# Redesigning a nanobody against stress-induced-phosphoprotein 1

The starting design is a nanobody that lies across a mostly helical surface of stress-induced-phosphoprotein 1 from Strongyloidea nematodes, touching it with all three CDR loops and part of its framework. Every structure and every effect on binding described here is computed rather than measured.

Target sequence: MTGENCIKRDPKFVKGYIRKGAVLTAMREWTKAKRAYEDALTIDPSNVEAIEGLRNCFCSNDEDPEKARERALEDPEVQAILRDLGMRLLLEQMSQDPGAVREHLQNPDIAAKLLKLREAGIIQMR

Starting nanobody: QVQLQESGGGLVQPGGSLRLSCAASGTTDSLFATGWYRQAPGKERELVASIITPAFTSYAESVEGRFTISRDNVKNTLYLQMNSLKPEDTAMYYCRDFTSGSWGQGTQVTVSS

Predicted structure:
Amino acid sequence: MTGENCIKRDPKFVKGYIRKGAVLTAMREWTKAKRAYEDALTIDPSNVEAIEGLRNCFCSNDEDPEKARERALEDPEVQAILRDLGMRLLLEQMSQDPGAVREHLQNPDIAAKLLKLREAGIIQMR
Amino acid sequence: QVQLQESGGGLVQPGGSLRLSCAASGTTDSLFATGWYRQAPGKERELVASIITPAFTSYAESVEGRFTISRDNVKNTLYLQMNSLKPEDTAMYYCRDFTSGSWGQGTQVTVSS
């Protein structure tokens, strides 16, 4: 069941809105993800999952973005992604042709790695 | 194992320019994820600029518009072009290869009249 369908059928269902937000976040539809989490907060203003989801859509409120990016660049998982020759070639391709990202997102392993880099502020995807 | 050596620092007047270089050796792989840090006396070391590819660069707010990071993959050398220098830019500048974790030894930049 997609989060979108759940929300359309039962707008009081807080979990449905949270699931919709998570799916939209994975799809990098930030404006729609924000709205889904905000809808959850309309129903349950203290919902921790929705609060955290909304925070992830905006960057850390209490952290300098420069420091957050620096910390991510020091993360061993990020470093392993950036050491991989296949990922390096893919990132070069994306730099030359931003539309190429859609093709690579069909591979779940590659998509997860690209999402991690984007969430860290290391790359931008369109 | 990557070895990094910075050069290009020195004494410059406010408003002047310097170009820092960071030459990499000890590996057959090109540099990829790299950046420049600086540390002024009594301050925390801070990331100034980073580059993955020419389209994926980042800058500290304090230097954006004045500094430009770039890389020459043939020479395997990282650069930092520093324009419109201010006394606040005075620091030891270090290059870093994020994938190997290597640091250079640093090059001093002093901006003073």
């Amino acid at each position: 069941m997609t989060g979108e369908n759940c929300i359309k059928r039962d707008p009081k269902f807080v979990k449905g809105y949270i699931r919709k937000g998570a799916v939209l976040t994975a799809m990098r539809e930030w404006t729609k993800a924000k709205r889904a989490y905000e809808d959850a907060l309309t129903i349950d203003p203290s919902n921790v999952e929705a609060i955290e989801g909304l925070r992830n859509c905006f960057c850390s409120n209490d952290e300098d973005p420069e420091k957050a990016r620096e910390r991510a660049l020091e993360d061993p998982e990020v470093q392993a992604i950036l050491r991989d020759l296949g990922m390096r070639l893919l990132l070069e391709q994306m730099s030359q042709d931003p539309g190429a990202v859609r093709e690579h997102l069909q591979n779940p392993d590659i998509a997860a790695k690209l999402l991690k880099l984007r969430e860290a502020g290391i790359i931008q995807m369109r | 194992q990557v070895q990094l050596q910075e050069s290009g620092g020195g004494l410059v007047q406010p408003g002047g320019s310097l170009r820092l270089s960071c030459a990499a050796s000890g590996t057959t792989d090109s540099l990829f994820a790299t950046g420049w840090y600086r540390q002024a006396p009594g301050k925390e070391r801070e990331l100034v600029a980073s580059i993955i590819t020419p389209a994926f660069t980042s800058y500290a707010e304090s230097v954006e518009g004045r500094f430009t990071i770039s890389r020459d993959n043939v020479k395997n050398t990282l650069y930092l072009q520093m324009n419109s220098l201010k006394p606040e830019d005075t620091a030891m500048y270090y290059c870093r290869d994020f994938t190997s974790g290597s640091w250079g030894q640093g090059t001093q930049v002093t901006v003073s009249s």

Residues are numbered sequentially along each chain, without an antibody numbering scheme. In CDR1, F32 rests against the target's R88, L91 and E92. In CDR2, I52 meets target L82 and I122, while T53 hydrogen-bonds to target S95. CDR3 sets F98 against target L73 and T99 against target L82 and R83, and its R96 forms a salt bridge with target E74.

Each variant is built on and compared with the baseline, the best design so far. Replacements are always in the nanobody.

## F32->D and T99->I

This pair brings a large predicted loss. The variant has no reliable modelled position on the target, so its contacts cannot be read. Aspartate puts a charge where a ring lay against target L91, a plausible cost, though the isoleucine may contribute too.

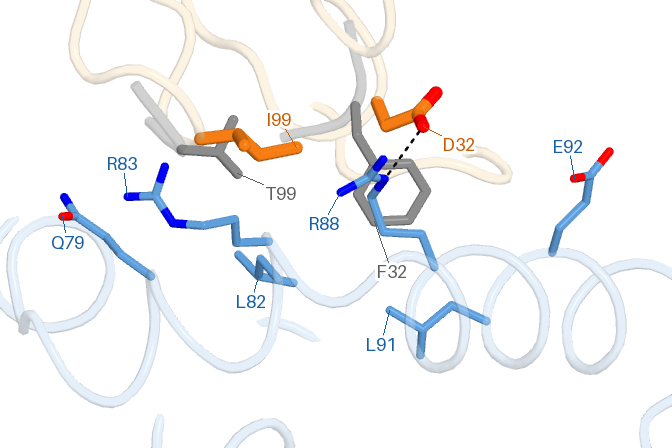
F32->D and T99->I near target L82, R83, R88 and L91, with old side chains in gray, new ones in orange and target residues in blue. In every panel, a dashed line is a polar contact in that particular model; the description keeps to bonds found in a majority of the models.

## S30->P and I52->V

Predicted affinity increases, and both replacements enter the baseline. P30 keeps serine's backbone hydrogen bond to target R88. V52, a carbon shorter than isoleucine, now only grazes target L82, I122 and their neighbors. These contacts don't explain the gain, although proline may help by stiffening CDR1.

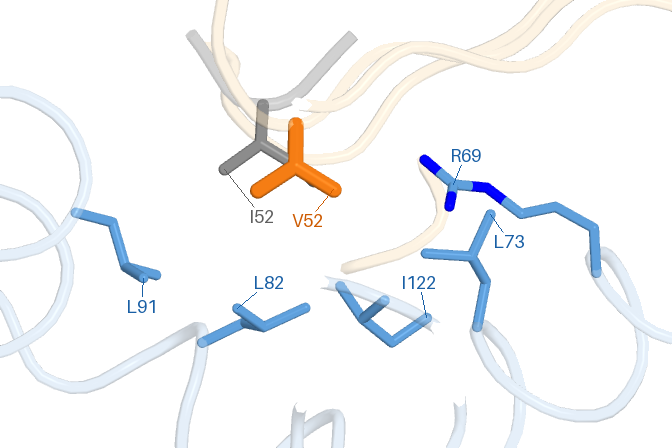
I52->V among target L73, L82, L91 and I122.

## F32->I, F56->M and S58->T

The result is a large predicted loss. I32 touches target L82 and R83 but gives up the ring's contacts with R88, L91 and E92. M56 keeps target I123 and adds L91, while T58 stays against target R69. Position 32 is the likeliest culprit: isoleucine is hydrophobic but may lack the breadth to cover this patch.

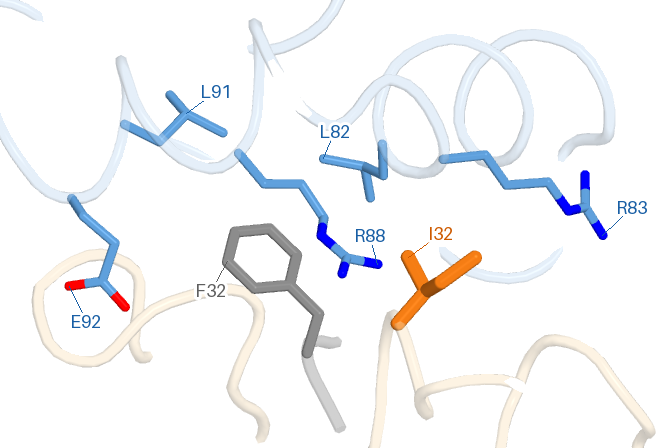
F32->I with target L82, R83, R88, L91 and E92.

## F98->E

Predicted affinity decreases. Glutamate still touches target L73, but the backbone hydrogen bond to target Q79 disappears. A carboxylate is probably a poor cover for leucine, especially on a helix that also carries the acidic E70 and E74.

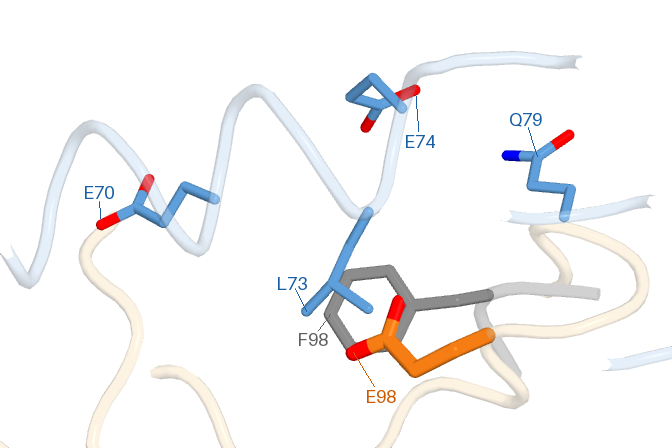
F98->E beside target E70, L73, E74 and Q79.

## T99->L

This replacement gives a predicted gain and is carried forward. Threonine touched only target R83 in the baseline. Leucine keeps that contact and its backbone hydrogen bond, and also reaches target Q79 and L82. The longer, nonpolar side chain likely buries more of this helix.

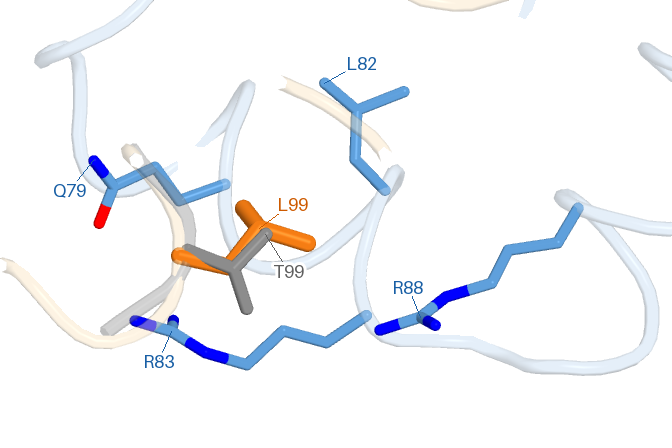
T99->L with target Q79, L82, R83 and R88.

## D29->E

Predicted affinity is essentially unchanged, and D29 stays. Aspartate had no stable contact, and glutamate merely brushes target R88, apparently too lightly to matter.

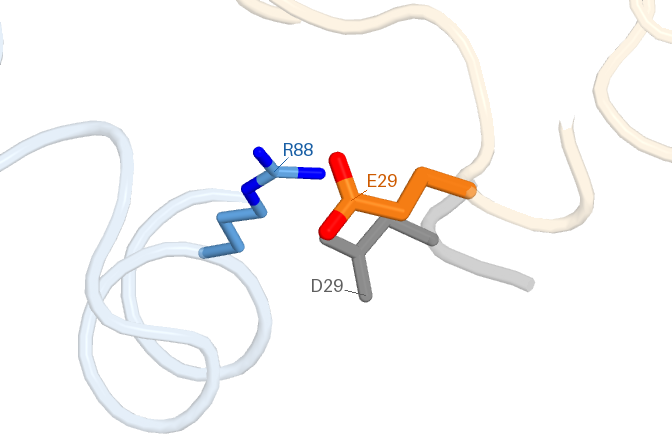
D29->E near target R88.

## T53->Y, P54->Y and A55->S

Together these produce a predicted loss. Y53 trades threonine's hydrogen bond to target S95 for one to the backbone of L82. Y54 bonds to target E92, and S55 to the backbone of target S95. Meanwhile the nanobody's F32 loses target L82 and L91, so the bulky tyrosines may make their contacts at CDR1's expense.

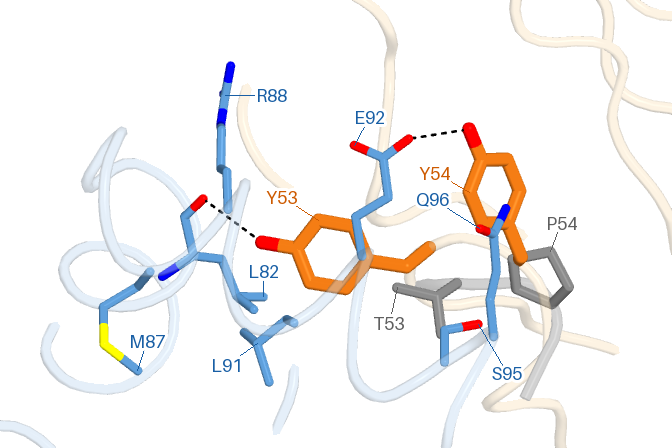
T53->Y and P54->Y near target L82, R88, L91, E92 and S95.

## F32->D and S50->T

Predicted affinity decreases sharply. D32 forms a salt bridge with target R88 but abandons L82 and L91. T50 exchanges a hydrogen bond to target R69 for contact with L73. The effects can't be separated, but an exposed charge pair seems a poor substitute for covering the leucines.

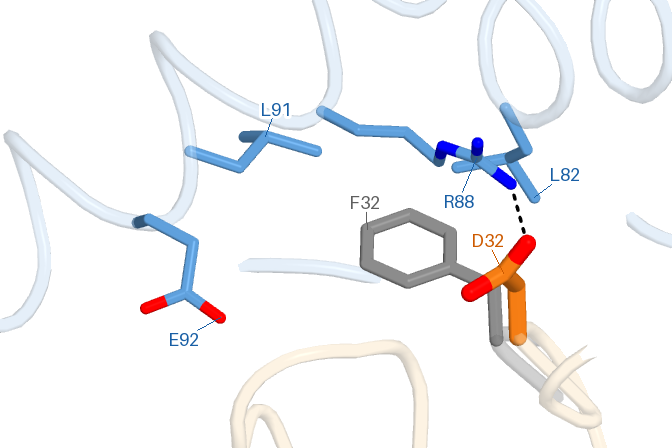
F32->D with target L82, R88, L91 and E92.

## T57->V, R96->H and L99->T

A large predicted loss follows. V57, like threonine, only skims target R69. Histidine, shorter than arginine and mostly uncharged, loses the salt bridges to target E70 and E74, and T99 gives up target Q79 and L82. Both CDR3 replacements probably contribute.

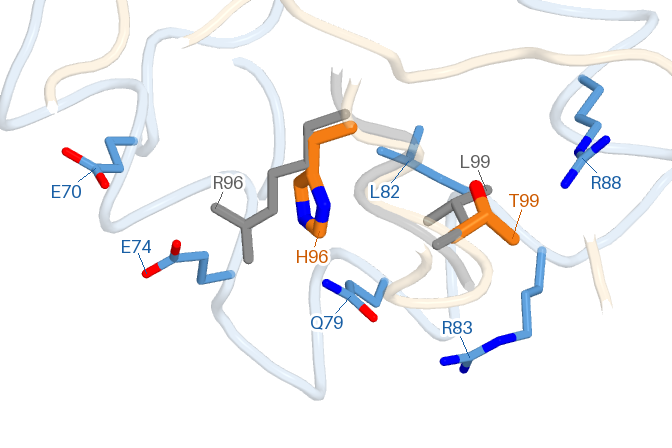
R96->H and L99->T with target E70, E74, Q79, L82 and R83.

## V52->P

The outcome is a predicted loss. Proline sits more closely against target R69, L73 and I122 than valine did, but the nanobody's S50 loses its hydrogen bond to R69 and T53 leaves target L91. Proline's constrained backbone may reshape CDR2 to its neighbors' disadvantage.

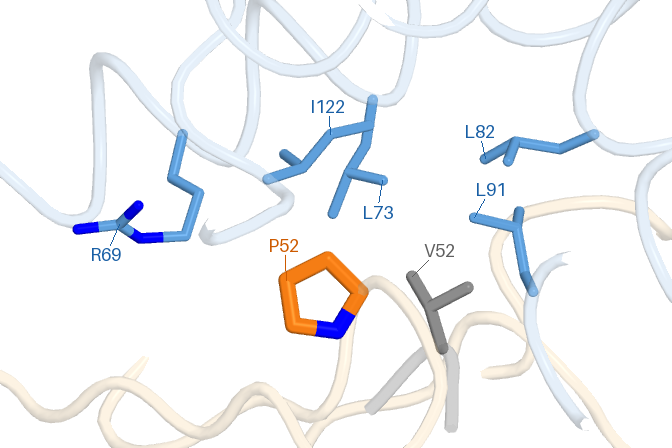
V52->P among target R69, L73, L82, L91 and I122.

## F32->Q, F56->D and F98->T

Predicted affinity falls steeply, and no dependable arrangement of the complex emerges. In the baseline, F32 covers target L82 and L91, F56 covers I123 and F98 covers L73. Making them all polar likely removes much of the interface's hydrophobic core.

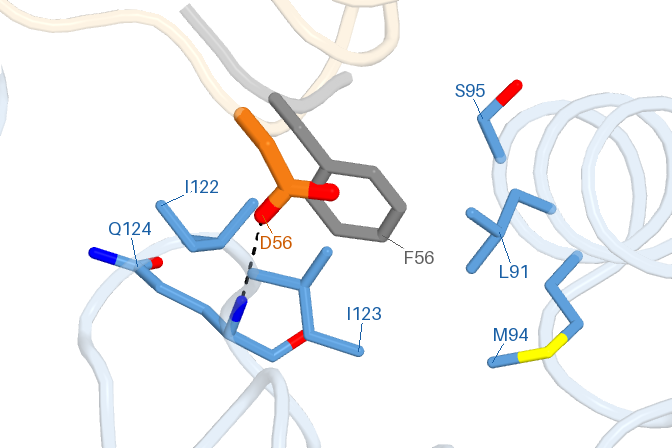
F56->D near target L91, M94, I122 and I123.

## P54->S, S58->F and S100->R

This variant shows a predicted gain and becomes the baseline. S58 touched only target R69, whereas F58 spreads across P65, E66 and R69. S54 stays peripheral, and position 100 has no lasting contact before or after. Elsewhere, the nanobody's D29 gains a salt bridge to target R88, and V52 settles against L82 and I122. The new ring is the most visible explanation, though its effect is not isolated.

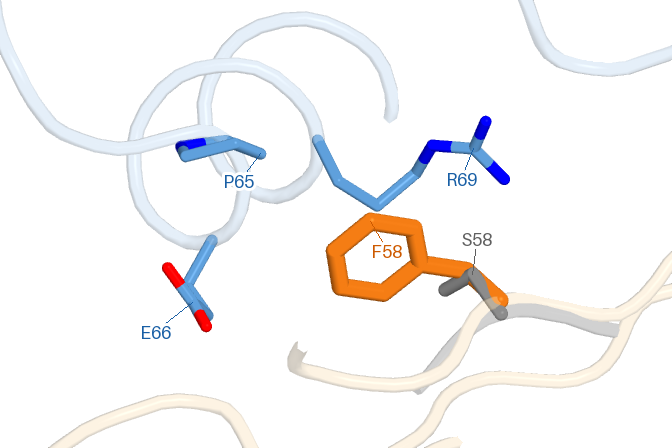
S58->F with target P65, E66 and R69.

## F32->D and F58->Q

Here the predicted loss is large. D32 again pairs with target R88 while leaving L82 and L91. Q58 retains target R69 and bonds to the backbone of G121, but loses P65 and E66. At both sites, a polar interaction appears to replace more valuable aromatic coverage.

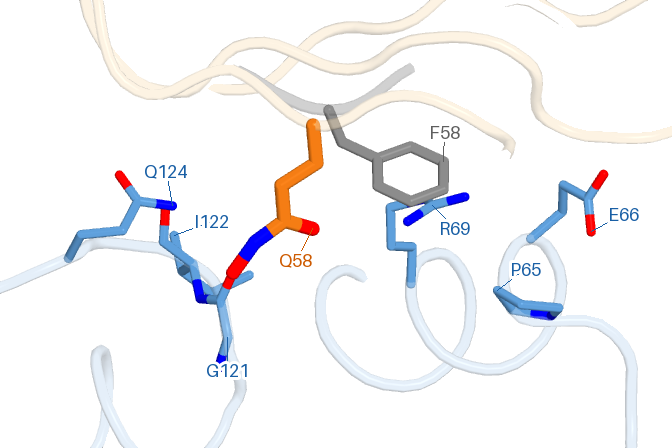
F58->Q near target P65, E66, R69 and G121.

## S50->A, F98->L and L99->V

Predicted affinity decreases substantially. A50 loses serine's faint contacts with target R69 and L73. L98 still meets L73 but lacks the backbone hydrogen bond to target Q79, and V99 no longer reaches Q79 either. Staying hydrophobic may not be enough when the side chains shrink.

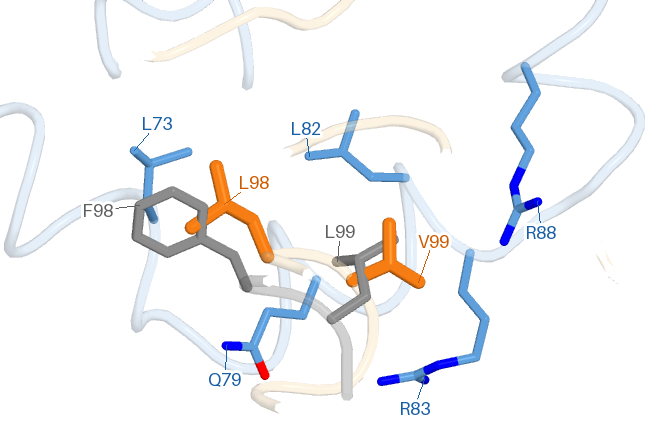
F98->L and L99->V with target L73, Q79, L82 and R83.

## V52->L, T53->V and L99->I

These conservative replacements yield a large predicted loss. L52 keeps valine's partners, target L82 and I122. V53 has threonine's shape without its hydroxyl, and loses the hydrogen bond to target S95. I99 holds target L82 and R83 but misses Q79, perhaps because it branches closer to the backbone than leucine does.

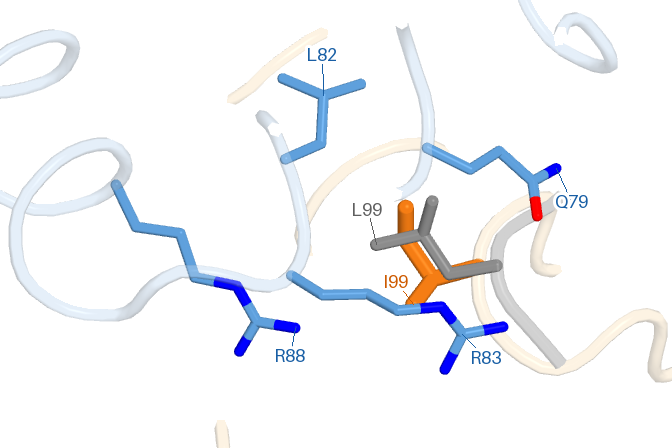
L99->I with target Q79, L82, R83 and R88.

## S50->V and R96->A

There is a steep drop in predicted affinity. V50 fits more snugly against target R69 and L73 than serine did, but A96 cannot form arginine's salt bridges to target E70 and E74. Losing that charge pairing is the likelier cause, though valine might also crowd its neighbors.

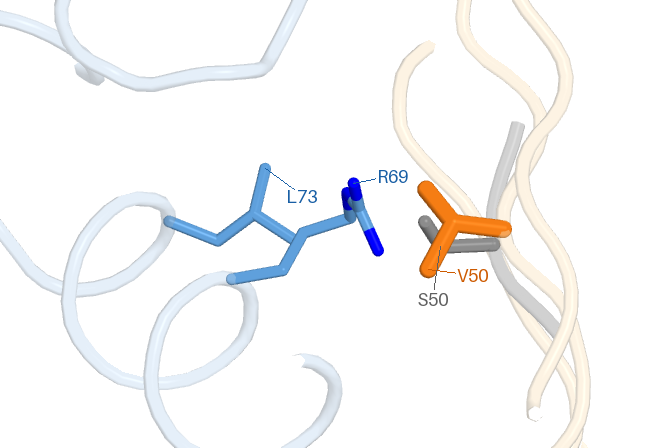
S50->V beside target R69 and L73.

## V52->I, A55->S and T57->I

The combination gives a predicted loss. I52 keeps target L82 and I122, S55 keeps target S95, and I57 loses a glancing contact with target R69. These small changes explain little, although the nanobody's R96 also loses its salt bridge to target E70.

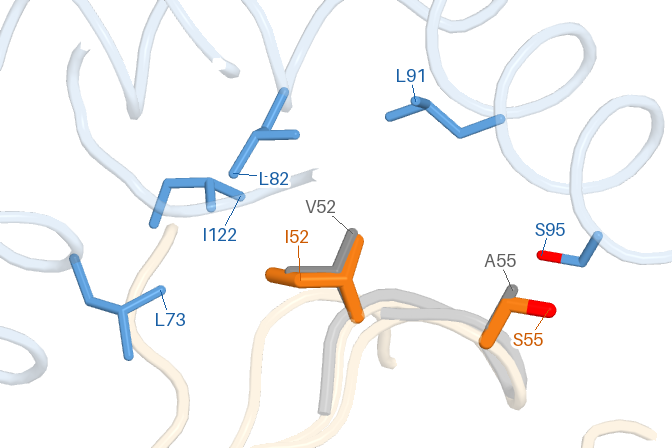
V52->I and A55->S near target L82, S95 and I122.

## F32->S and F98->V

Predicted affinity is much lower. S32 leaves target L82 and L91 and scarcely reaches R88. V98 touches target L73 but loses the backbone bond to Q79. The nanobody's L31 picks up target R88, L89 and E92, apparently without making up for the missing rings.

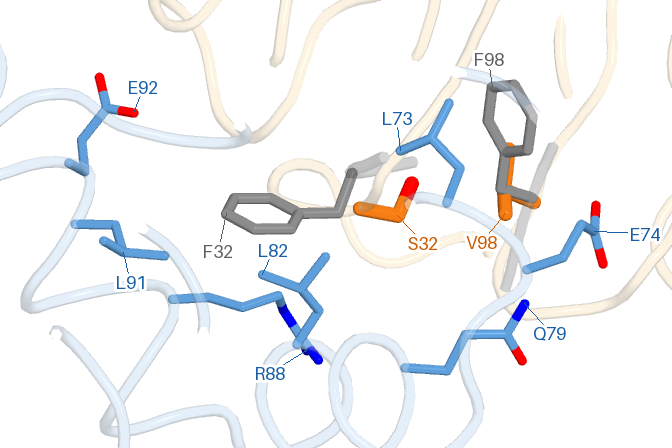
F32->S and F98->V with target L73, Q79, L82, R88 and L91.

## S54->P, F58->S and L99->T

Restoring these starting residues causes a large predicted loss. Position 54 remains marginal, S58 gives up target P65 and E66, and T99 gives up target Q79 and L82. This is consistent with broad coverage mattering at 58 and 99.

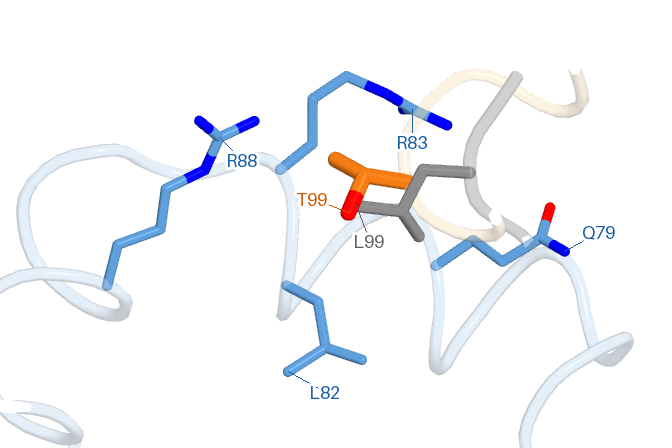
L99->T with target Q79, L82, R83 and R88.

## The final design

The best design carries S30->P, I52->V, P54->S, S58->F, T99->L and S100->R. Its predicted affinity is far higher than the starting design's, and its interface is modelled with confidence.

Final nanobody: QVQLQESGGGLVQPGGSLRLSCAASGTTDPLFATGWYRQAPGKERELVASIVTSAFTFYAESVEGRFTISRDNVKNTLYLQMNSLKPEDTAMYYCRDFLRGSWGQGTQVTVSS

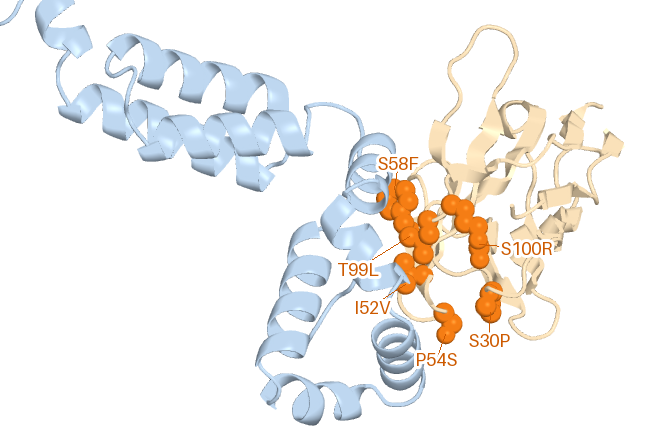
The final complex, with the target in pale blue, the nanobody in pale orange and side chains that differ from the start as orange spheres.

## What this target wants

The predictions favor large nonpolar side chains over the target's hydrophobic patches. Single replacements give the clearest evidence: leucine beats threonine at nanobody position 99, against target Q79, L82 and R83, and phenylalanine beats glutamate at 98, against target L73. Combined replacements also support F32 over target L82, R88 and L91, F58 over P65, E66 and R69, and, less directly, F56 over I123. Near target L82 and I122, a compact valine at 52 appears sufficient.

Around this core, the predictions favor a long, positive side chain at 96 for target E70 and E74, and a small hydroxyl-bearing one at 53 for target S95. Position 29 accepts either acidic residue, while the separate contributions of P30, S54 and R100 remain unresolved.

The changes to avoid, on these predictions, are smaller or polar residues in place of the rings, threonine and probably valine or isoleucine at 99, proline at 52, and bulky residues at the tip of CDR2. No variant that trades an interface ring for a new salt bridge or hydrogen bond comes out ahead in predicted affinity.